# Nanobody variants against a Flavobacterium Rieske domain-containing protein

Target, a Rieske domain-containing protein from Flavobacterium: MKKILPLLIAIISILSCSDDDIRTRNPFLPNYAVNVQVNLNLPAYSDLNYAGNAVWINSGSSGINGIILFNAGGSYLAWEATCPNQIPQNCSVLEISEPNVLCPCDNVTYSLYTGLPNADLRYPLMQYRTEVTGNVIRIFN

Starting nanobody (VHH), numbered sequentially along the chain: QVQLVESGGGLVQAGGSLRLSCAASGSISSIESAGWYRQAPGKQRELVAAIGDEDYTDYADSVKGRFTLSRDNAKNTVYLQMNSLKPEDTAVYYCNVDSEGEYWGQGTQVTVSS

Here is the predicted structure of the unmutated complex.
């Protein structure tokens, strides 16, 4: 048991580095704690059962301006609802226009599939992790 | 281990200037990104200036045109030049640096009297 535990720790550390290899830290966006659960059976979230739909979640520990949760047709992607290329201000709340979001600060759109802007800008949408268990999606960082 | 030491805070009259410094000590190879946060009593901490890779820089609306962020990579030091200070700029200012991890300073008080 003790000899297996050190090996398992080493293996886990190597596998966890893949998430740390993605340099998604955005210096303009505060890194607030995110921990939200979404139940797909609730009427507010029923559109998320269909690919191409997004829902804005702005309750609980939902980051800076909330979470945009998107059904990408085989996976769920969770995005911070804040424009990623400026320090947050009054115009920074992203507006959903599937399959994109619009940043009112600079009129740039970002793909909900990729997080990438339609312009030559440095930062994509800030992404949160998702974990699906039955009809519940946990969104966290 | 890396430590961040802020300095340059103090008491200043409205319209005055201060320059904050944030020096990274210890084993740090380079600053990848940095920011200055502030927290006034009873308020949430807010980011007021940040610099990323390739020197992409932005400021909160409340400080644009008055604050200038810069860095000296040879000294592993980040600066915040604060001009035309207002009483609402009164806060504890914290340096945040990302290198091979995220680091925070202990804070420096800035007080702007009217």
């Amino acid at each position: 048991m003790k000899k297996i535990l050190p090996l398992l720790i080493a293996i886990i550390s190597i596998l966890s580095c893949s998430d740390d290899d993605i340099r998604t830290r955005n210096p303009f966006l505060p890194n607030y704690a995110v921990n939200v659960q979404v139940n797909l059976n609730l009427p507010a979230y029923s559109d998320l059962n269909y690919a191409g739909n997004a829902v804005w979640i702005n309750s609980g520990s939902s980051g800076i301006n909330g979470i945009i949760l998107f059904n990408a047709g085989g996976s769920y992607l969770a995005w911070e609802a804040t424009c990623p290329n400026q320090i947050p201000q009054n115009c920074s709340v992203l507006e959903i226009s599937e399959p994109n979001v619009l940043c009112p600060c600079d009129n740039v759109t970002y793909s909900l599939y990729t997080g990438l802007p339609n312009a030559d800008l440095r930062y994509p949408l800030m992404q949160y992790r998702t974990e699906v268990t039955g009809n519940v999606i946990r969104i966290f960082n | 281990q890396v430590q961040l030491v802020e300095s340059g805070g103090g008491l200043v009259q409205a319209g005055g200037s201060l320059r904050l410094s944030c020096a990274a000590s210890g084993s740090i190879s380079s600053i990848e990104s940095a920011g200055w946060y502030r927290q006034a009593p009873g308020k949430q901490r807010e980011l007021v200036a940040a610099i990323g890779d390739e020197d992409y820089t932005d400021y909160a609306d409340s400080v644009k045109g008055r604050f200038t962020l810069s860095r000296d990579n040879a000294k592993n030091t980040v600066y915040l030049q604060m001009n035309s200070l207002k009483p609402e700029d009164t806060a504890v200012y914290y340096c945040n640096v990302d290198s091979e991890g995220e680091y925070w300073g202990q804070g420096t008080q800035v007080t702007v009297s009217s």

All structures and effects on binding described here are computed, and none has been tested by experiment.

## N96Y

N96Y is predicted to cause a large loss of affinity relative to the starting design. Binder N96, in CDR3, has no steady contact with the target, yet with tyrosine in its place the nanobody adopts no reliable binding pose. No lost contact accounts for this, although an aromatic ring may be too bulky for the site. The starting design remains the template, the best design so far and the basis of the next variant.

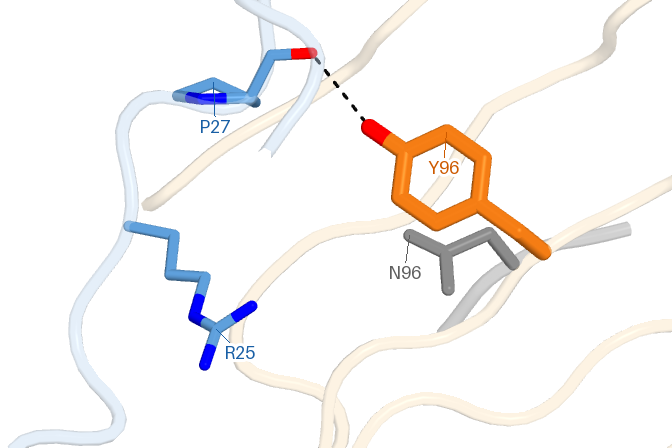
N96Y beside target R25 and P27, with the old side chain in gray, the new one in orange and target residues in blue. Only one of the repeated predictions is pictured each time, with dashes for its possible hydrogen bonds; some don't hold up in repeat predictions, and the text doesn't count them.

## I51L and G52D

The I51L/G52D variant is predicted to bind the target better than the template. Both mutations lie in CDR2. Position 51 only grazes target P27, whether it holds isoleucine or leucine. Glycine 52 makes marginal contact with target P27 and Y123, whereas aspartate forms a salt bridge with target R122 and a hydrogen bond to Y123.

A carboxylate suits this pairing of a cation and a hydrogen-bond donor, so G52D is the likelier source of the gain, though this variant does not separate the two mutations. Both are carried into the new template.

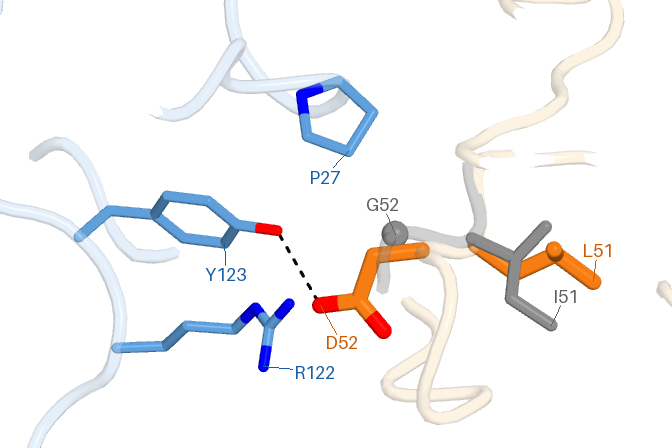
G52D and I51L with target P27, R122 and Y123.

## A50P

For A50P, the prediction is sharply reduced binding. Alanine 50 in CDR2 rests against target P27 and F28. Proline keeps these contacts and adds target I87, but the nanobody shifts on the target. Binder D53 loses its salt bridge with target R122, binder E54 no longer lies against that arginine, and binder D58 loses its hydrogen bond to the I87 backbone.

Proline restricts the main chain and lacks an amide hydrogen, which may disturb the placement of CDR2. The template keeps A50.

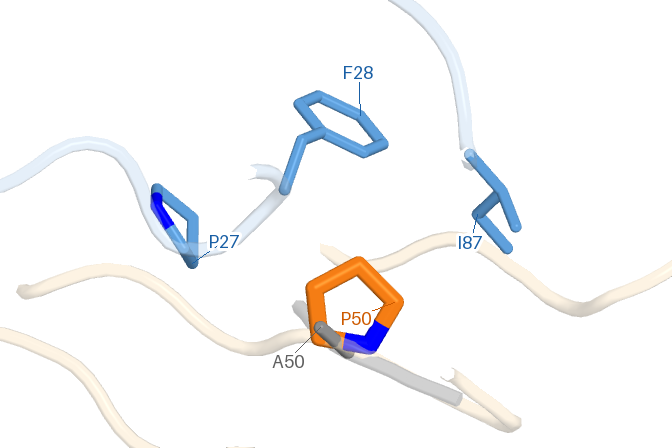
A50P with target P27, F28 and I87.

## Y56R

What Y56R produces in the model is tighter binding. The CDR2 tyrosine packs against target R122, and the arginine that replaces it sits near the same residue, an apparently unfavorable meeting of like charges.

Contacts also change elsewhere. Binder framework residue Q44 now lies against target Y32, the backbone of binder R45 hydrogen-bonds to Y32, and binder D52 meets target F28. In exchange, binder A50 leaves target P27, and R122 loses its salt bridge with D52 and its packing with E54. The local contacts do not explain the gain, which may come from this wider rearrangement. R56 enters the template.

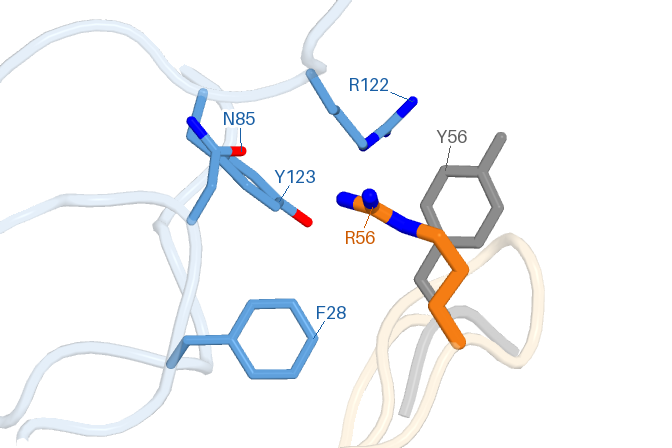
Y56R with target F28, N85, R122 and Y123.

## E54Y and T57I

When E54Y and T57I are introduced into the template, predicted binding improves. At CDR2 position 54, a salt bridge with target R122 gives way to tyrosine packing against that arginine. Nearby, threonine 57 brushes target F28, while isoleucine has no persistent target contact.

Binder R56 also settles differently: it is no longer close to the charge of R122, and instead lies against F28 and hydrogen-bonds to the backbone of target N85. Arginine suits this role, offering a long aliphatic stem to the ring and donors to a backbone carbonyl. The new placement may underlie the gain, but neither mutation can be credited alone. Both are carried forward.

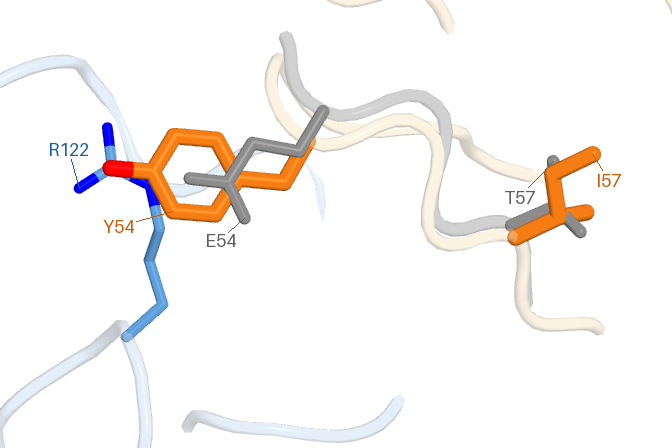
E54Y and T57I with target R122.

## L51M and D58P

L51M with D58P is flagged for a large predicted loss of affinity, and no dependable pose emerges. In the template, binder L51 only skims target P27 and F28. Binder D58, also in CDR2, is more involved, packing against target F28 and I87 and hydrogen-bonding to the I87 backbone.

A proline side chain cannot accept that hydrogen bond and may distort the strand. D58P is therefore the more plausible cause, although an effect of the methionine is not excluded. Neither mutation is kept.

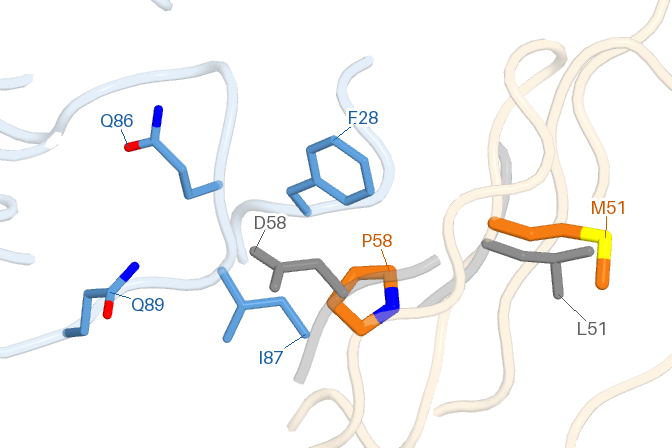
D58P and L51M with target F28, Q86, I87 and Q89.

## D52T and Y59H

The D52T/Y59H variant is expected to bind far worse, and the model cannot place it on the target with confidence. In the template, binder D52 contacts target F28 and hydrogen-bonds to Y123, while binder Y59 in CDR2 has only slight contact with target I87.

Threonine is neutral, shorter in reach and branched near the backbone, so it may be unable to stand in for the carboxylate. The histidine could also contribute. The template is unchanged.

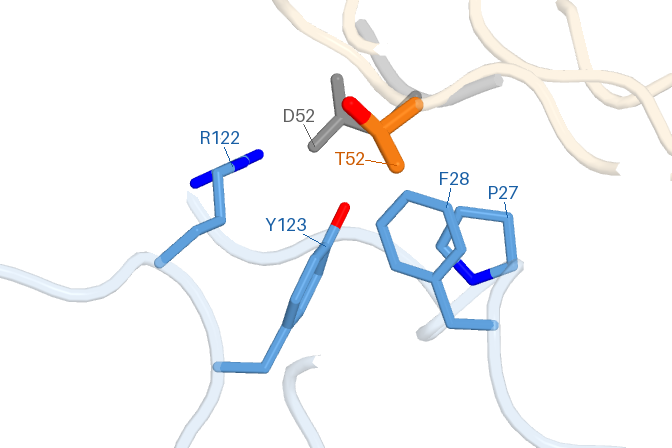
D52T, with the variant superposed on the template's pose, beside target P27, F28, R122 and Y123.

## Y54W and R56S

Y54W together with R56S is predicted to reduce binding. Tryptophan extends the contact at position 54 from target R122 alone to D120 and L121 as well. Serine 56, however, scarcely reaches target F28 and lacks the arginine's hydrogen bond to the N85 backbone.

Binder A50, D52 and D58 gain packing with target P27, Y123 and Q86, respectively. Against this, binder Y37 leaves target P30, and the hydrogen bonds from binder R45 to target Y32 and from binder D52 to target Y123 disappear. The added packing seems not to make up for the lost polar contacts, and both mutations are discarded.

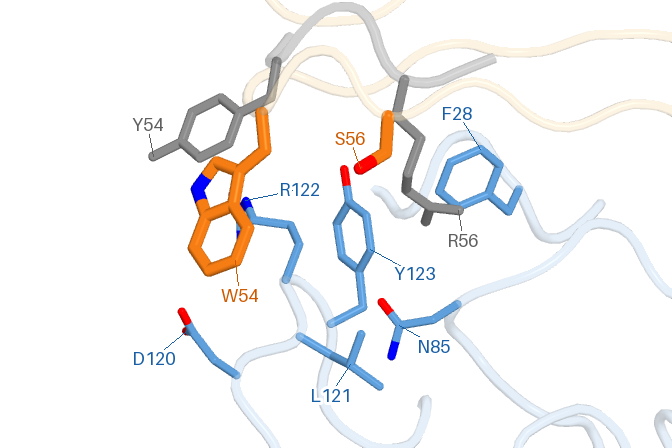
Y54W and R56S with target F28, N85, D120, L121, R122 and Y123.

## R56K and D58I

The computed result of R56K and D58I is much weaker binding, with no well-defined pose. In the template, both binder residues lie against target F28, and each hydrogen-bonds to the target backbone, R56 at N85 and D58 at I87.

Lysine preserves the charge but not the flat, multiple-donor guanidinium group. Isoleucine could match the hydrophobic neighbors of position 58, but its side chain cannot form a hydrogen bond. Either change could be responsible, and the template retains R56 and D58.

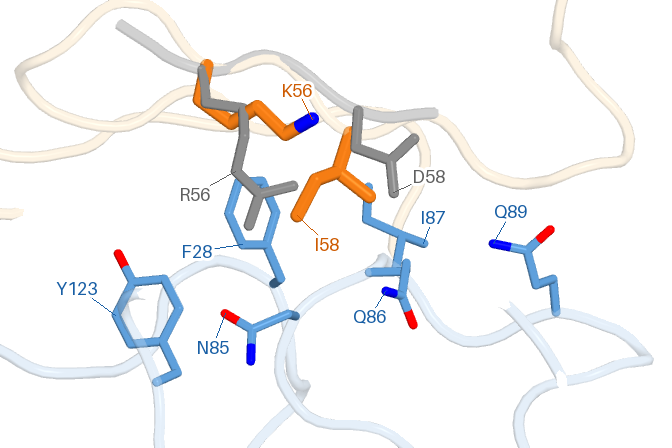
D58I and R56K, with the variant superposed on the template's pose, beside target F28, N85, Q86, I87, Q89 and Y123.

## D58L and E102W

With D58L and E102W in the template, predicted binding declines steeply and no reliable pose is found. Leucine removes the carboxylate that bonds to the backbone of target I87. In CDR3, tryptophan replaces a glutamate that both lies along target R25 and forms a salt bridge with it.

The variant thus gives up acidic groups at two separate parts of the interface, and larger hydrophobic side chains apparently do not compensate. The two effects cannot be separated, and neither mutation is retained.

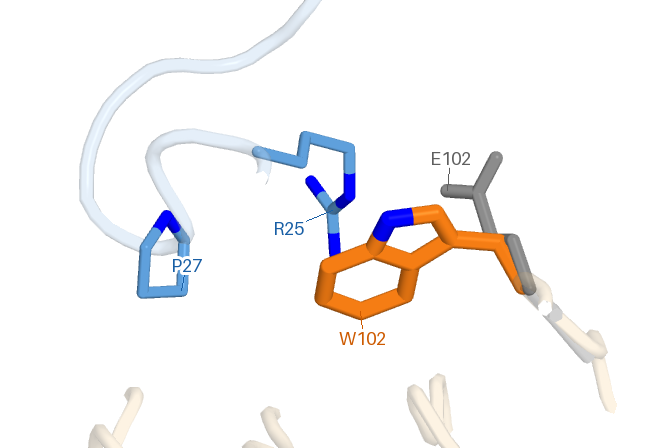
E102W, with the variant superposed on the template's pose, beside target R25 and P27.

## D52A

D52A alone carries a large predicted loss of affinity. Alanine still contacts target F28 and packs against Y123, but the aspartate's hydrogen bond to Y123 is gone. Binder A50 gains contact with target I87, while binder Y54 comes away from target R122.

This single mutation shows that the prediction depends strongly on D52. Its carboxylate probably supplies a polar anchor that a methyl group cannot, consistent with the earlier gain in the variant containing G52D. D52 stays in the template.

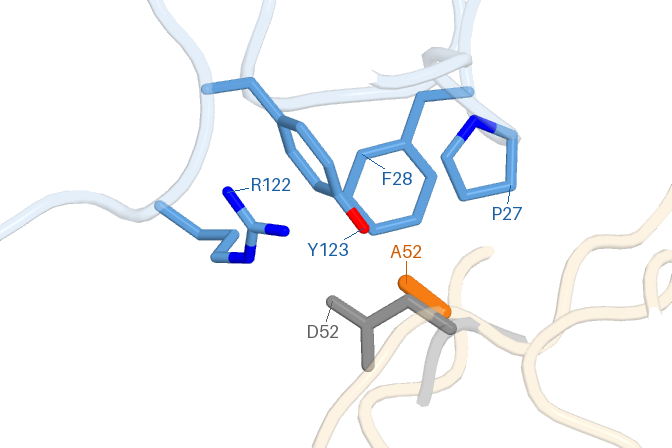
D52A with target P27, F28, R122 and Y123.

## D53S and R56L

The D53S/R56L variant binds the target worse in the prediction. Serine at CDR2 position 53 loses the aspartate's salt bridge with target R122 and makes no lasting contact. Leucine 56 keeps the packing against target F28 but cannot hydrogen-bond to the N85 backbone.

Binder D52 takes up a salt bridge with R122 and leaves F28. Because R122 still has an acidic partner, the missing bond at position 56 may be the costlier change, though it is not isolated here. The template stands.

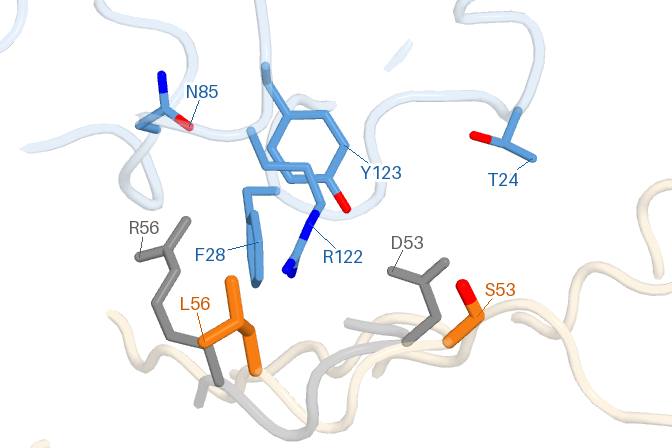
R56L and D53S with target T24, F28, N85, R122 and Y123.

## L51I and D53G

L51I with D53G has essentially no predicted effect on binding. Position 51 returns to its starting residue and remains peripheral, grazing target P27 rather than both P27 and F28. Glycine 53 gives up the salt bridge with target R122 and forms no steady replacement.

Unless the two mutations offset each other, that salt bridge contributes little, as is common for solvent-exposed ion pairs. This also points toward R56L as the main liability in the preceding variant. The template keeps L51 and D53.

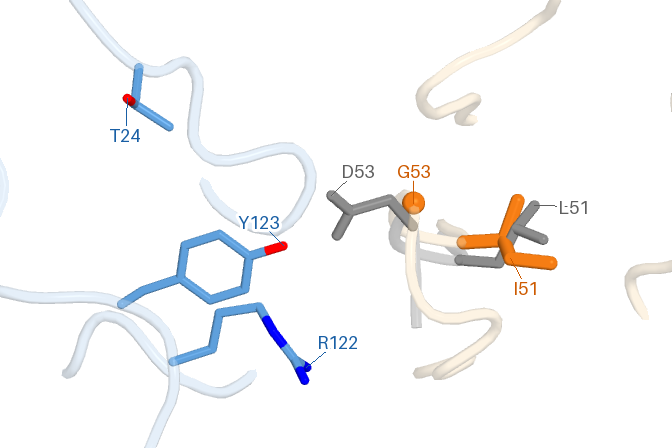
L51I and D53G with target T24, R122 and Y123.

## R56E and D58T

What R56E and D58T are expected to produce is far weaker binding, and the model finds no convincing pose. Glutamate reverses the charge at position 56 and cannot donate the hydrogen bond that arginine makes to the backbone of target N85. Threonine 58 is polar, but may lack the reach or charge to hold the backbone of target I87.

The loss of a pose is common to all the D58 replacements so far, although each comes with a second mutation. Neither change is adopted.

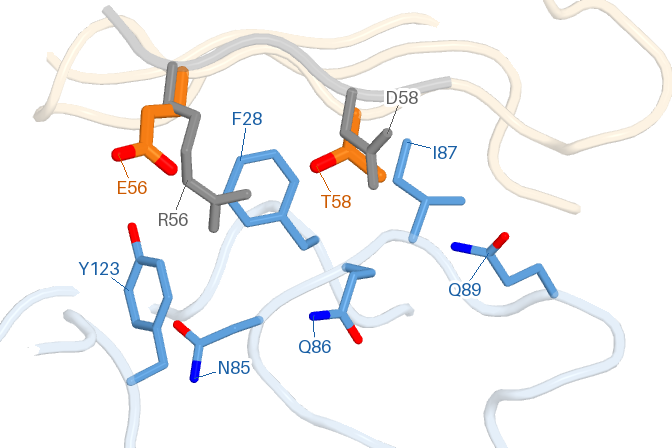
D58T and R56E, with the variant superposed on the template's pose, beside target F28, N85, Q86, I87, Q89 and Y123.

## D52G and N96W

When D52G and N96W are introduced, modeled binding falls sharply. Glycine 52 lacks the hydrogen bond to target Y123 and only brushes P27, F28 and Y123. Binder N96, which in this template hydrogen-bonds to target R25, becomes a tryptophan lying against R25 and P27.

Binder D98 loses its salt bridge with R25, and binder E102 loses its packing there, suggesting that the indole crowds the acidic CDR3 residues. New contacts from binder A50 to target I87, and from binder D53 to target R122 and the Y123 backbone, do not rescue the variant. The result agrees with D52A and N96Y, so both mutations may contribute. Neither is kept.

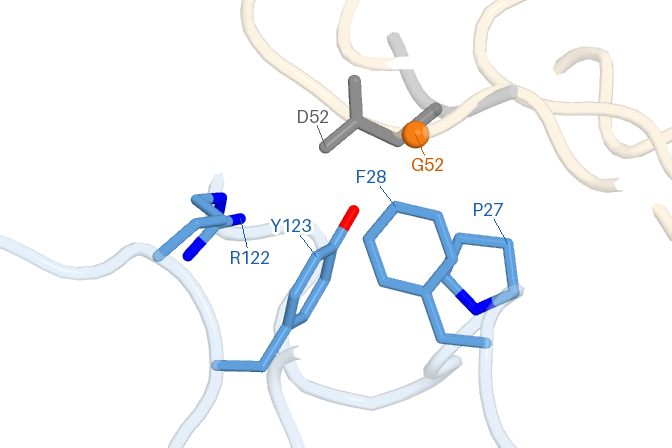
D52G with target P27, F28, R122 and Y123.

## Y54S

Y54S appears neutral for predicted affinity. Tyrosine 54 packs against target R122, whereas serine makes only glancing contact, so the ring seems dispensable. The earlier gain from E54Y with T57I may therefore owe more to removing the glutamate, or to T57I, than to aromatic packing. The template retains Y54.

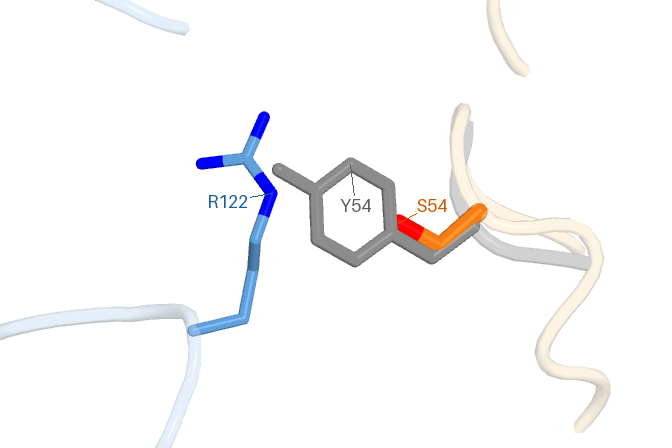
Y54S with target R122.

## Overall design and target preferences

The best design overall carries I51L, G52D, E54Y, Y56R and T57I, all in CDR2. It has a confidently modeled interface and is predicted to bind far better than the starting nanobody.

Final sequence: QVQLVESGGGLVQAGGSLRLSCAASGSISSIESAGWYRQAPGKQRELVAALDDYDRIDYADSVKGRFTLSRDNAKNTVYLQMNSLKPEDTAVYYCNVDSEGEYWGQGTQVTVSS

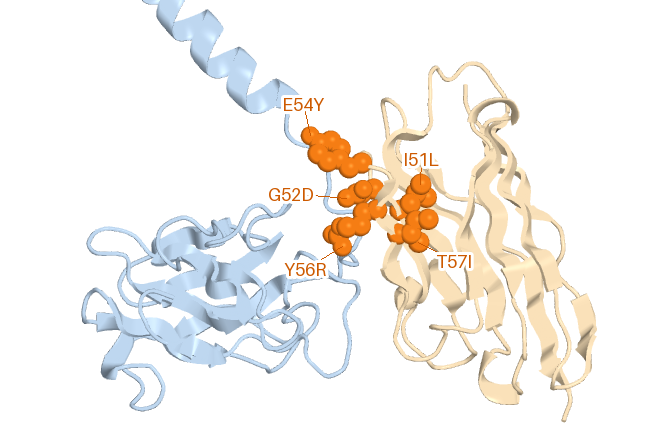
The final complex, with the target in pale blue, the binder in pale orange and the side chains that differ from the start as orange spheres.

The predictions favor a binder that surrounds target F28, a loop residue, with packing contacts and secures them with hydrogen bonds. Binder L47, A50, D52, R56 and D58 all lie against this ring. Aspartate at 52, bonded to target Y123, and arginine at 56, bonded to the N85 backbone, each have support from a single mutation. Aspartate at 58, bonded to the I87 backbone, also appears important, although that evidence comes entirely from double mutants.

At target R25, the favored arrangement is a compact, polar N96 alongside acidic D98 and E102. Binder S33 covers target P27, while framework Y37 meets target P30 and framework Q44 and R45 engage Y32; these positions are not varied here. The contacts with target R122 appear less demanding, with glycine at 53 (alongside L51I) and serine at 54 both tolerated, and position 51 accepts leucine or isoleucine.

The predictions disfavor proline at 50, large aromatic residues at 96, and replacement of the hydrogen-bonding side chains at 52, 56 and 58, even where the variant gains hydrophobic contacts.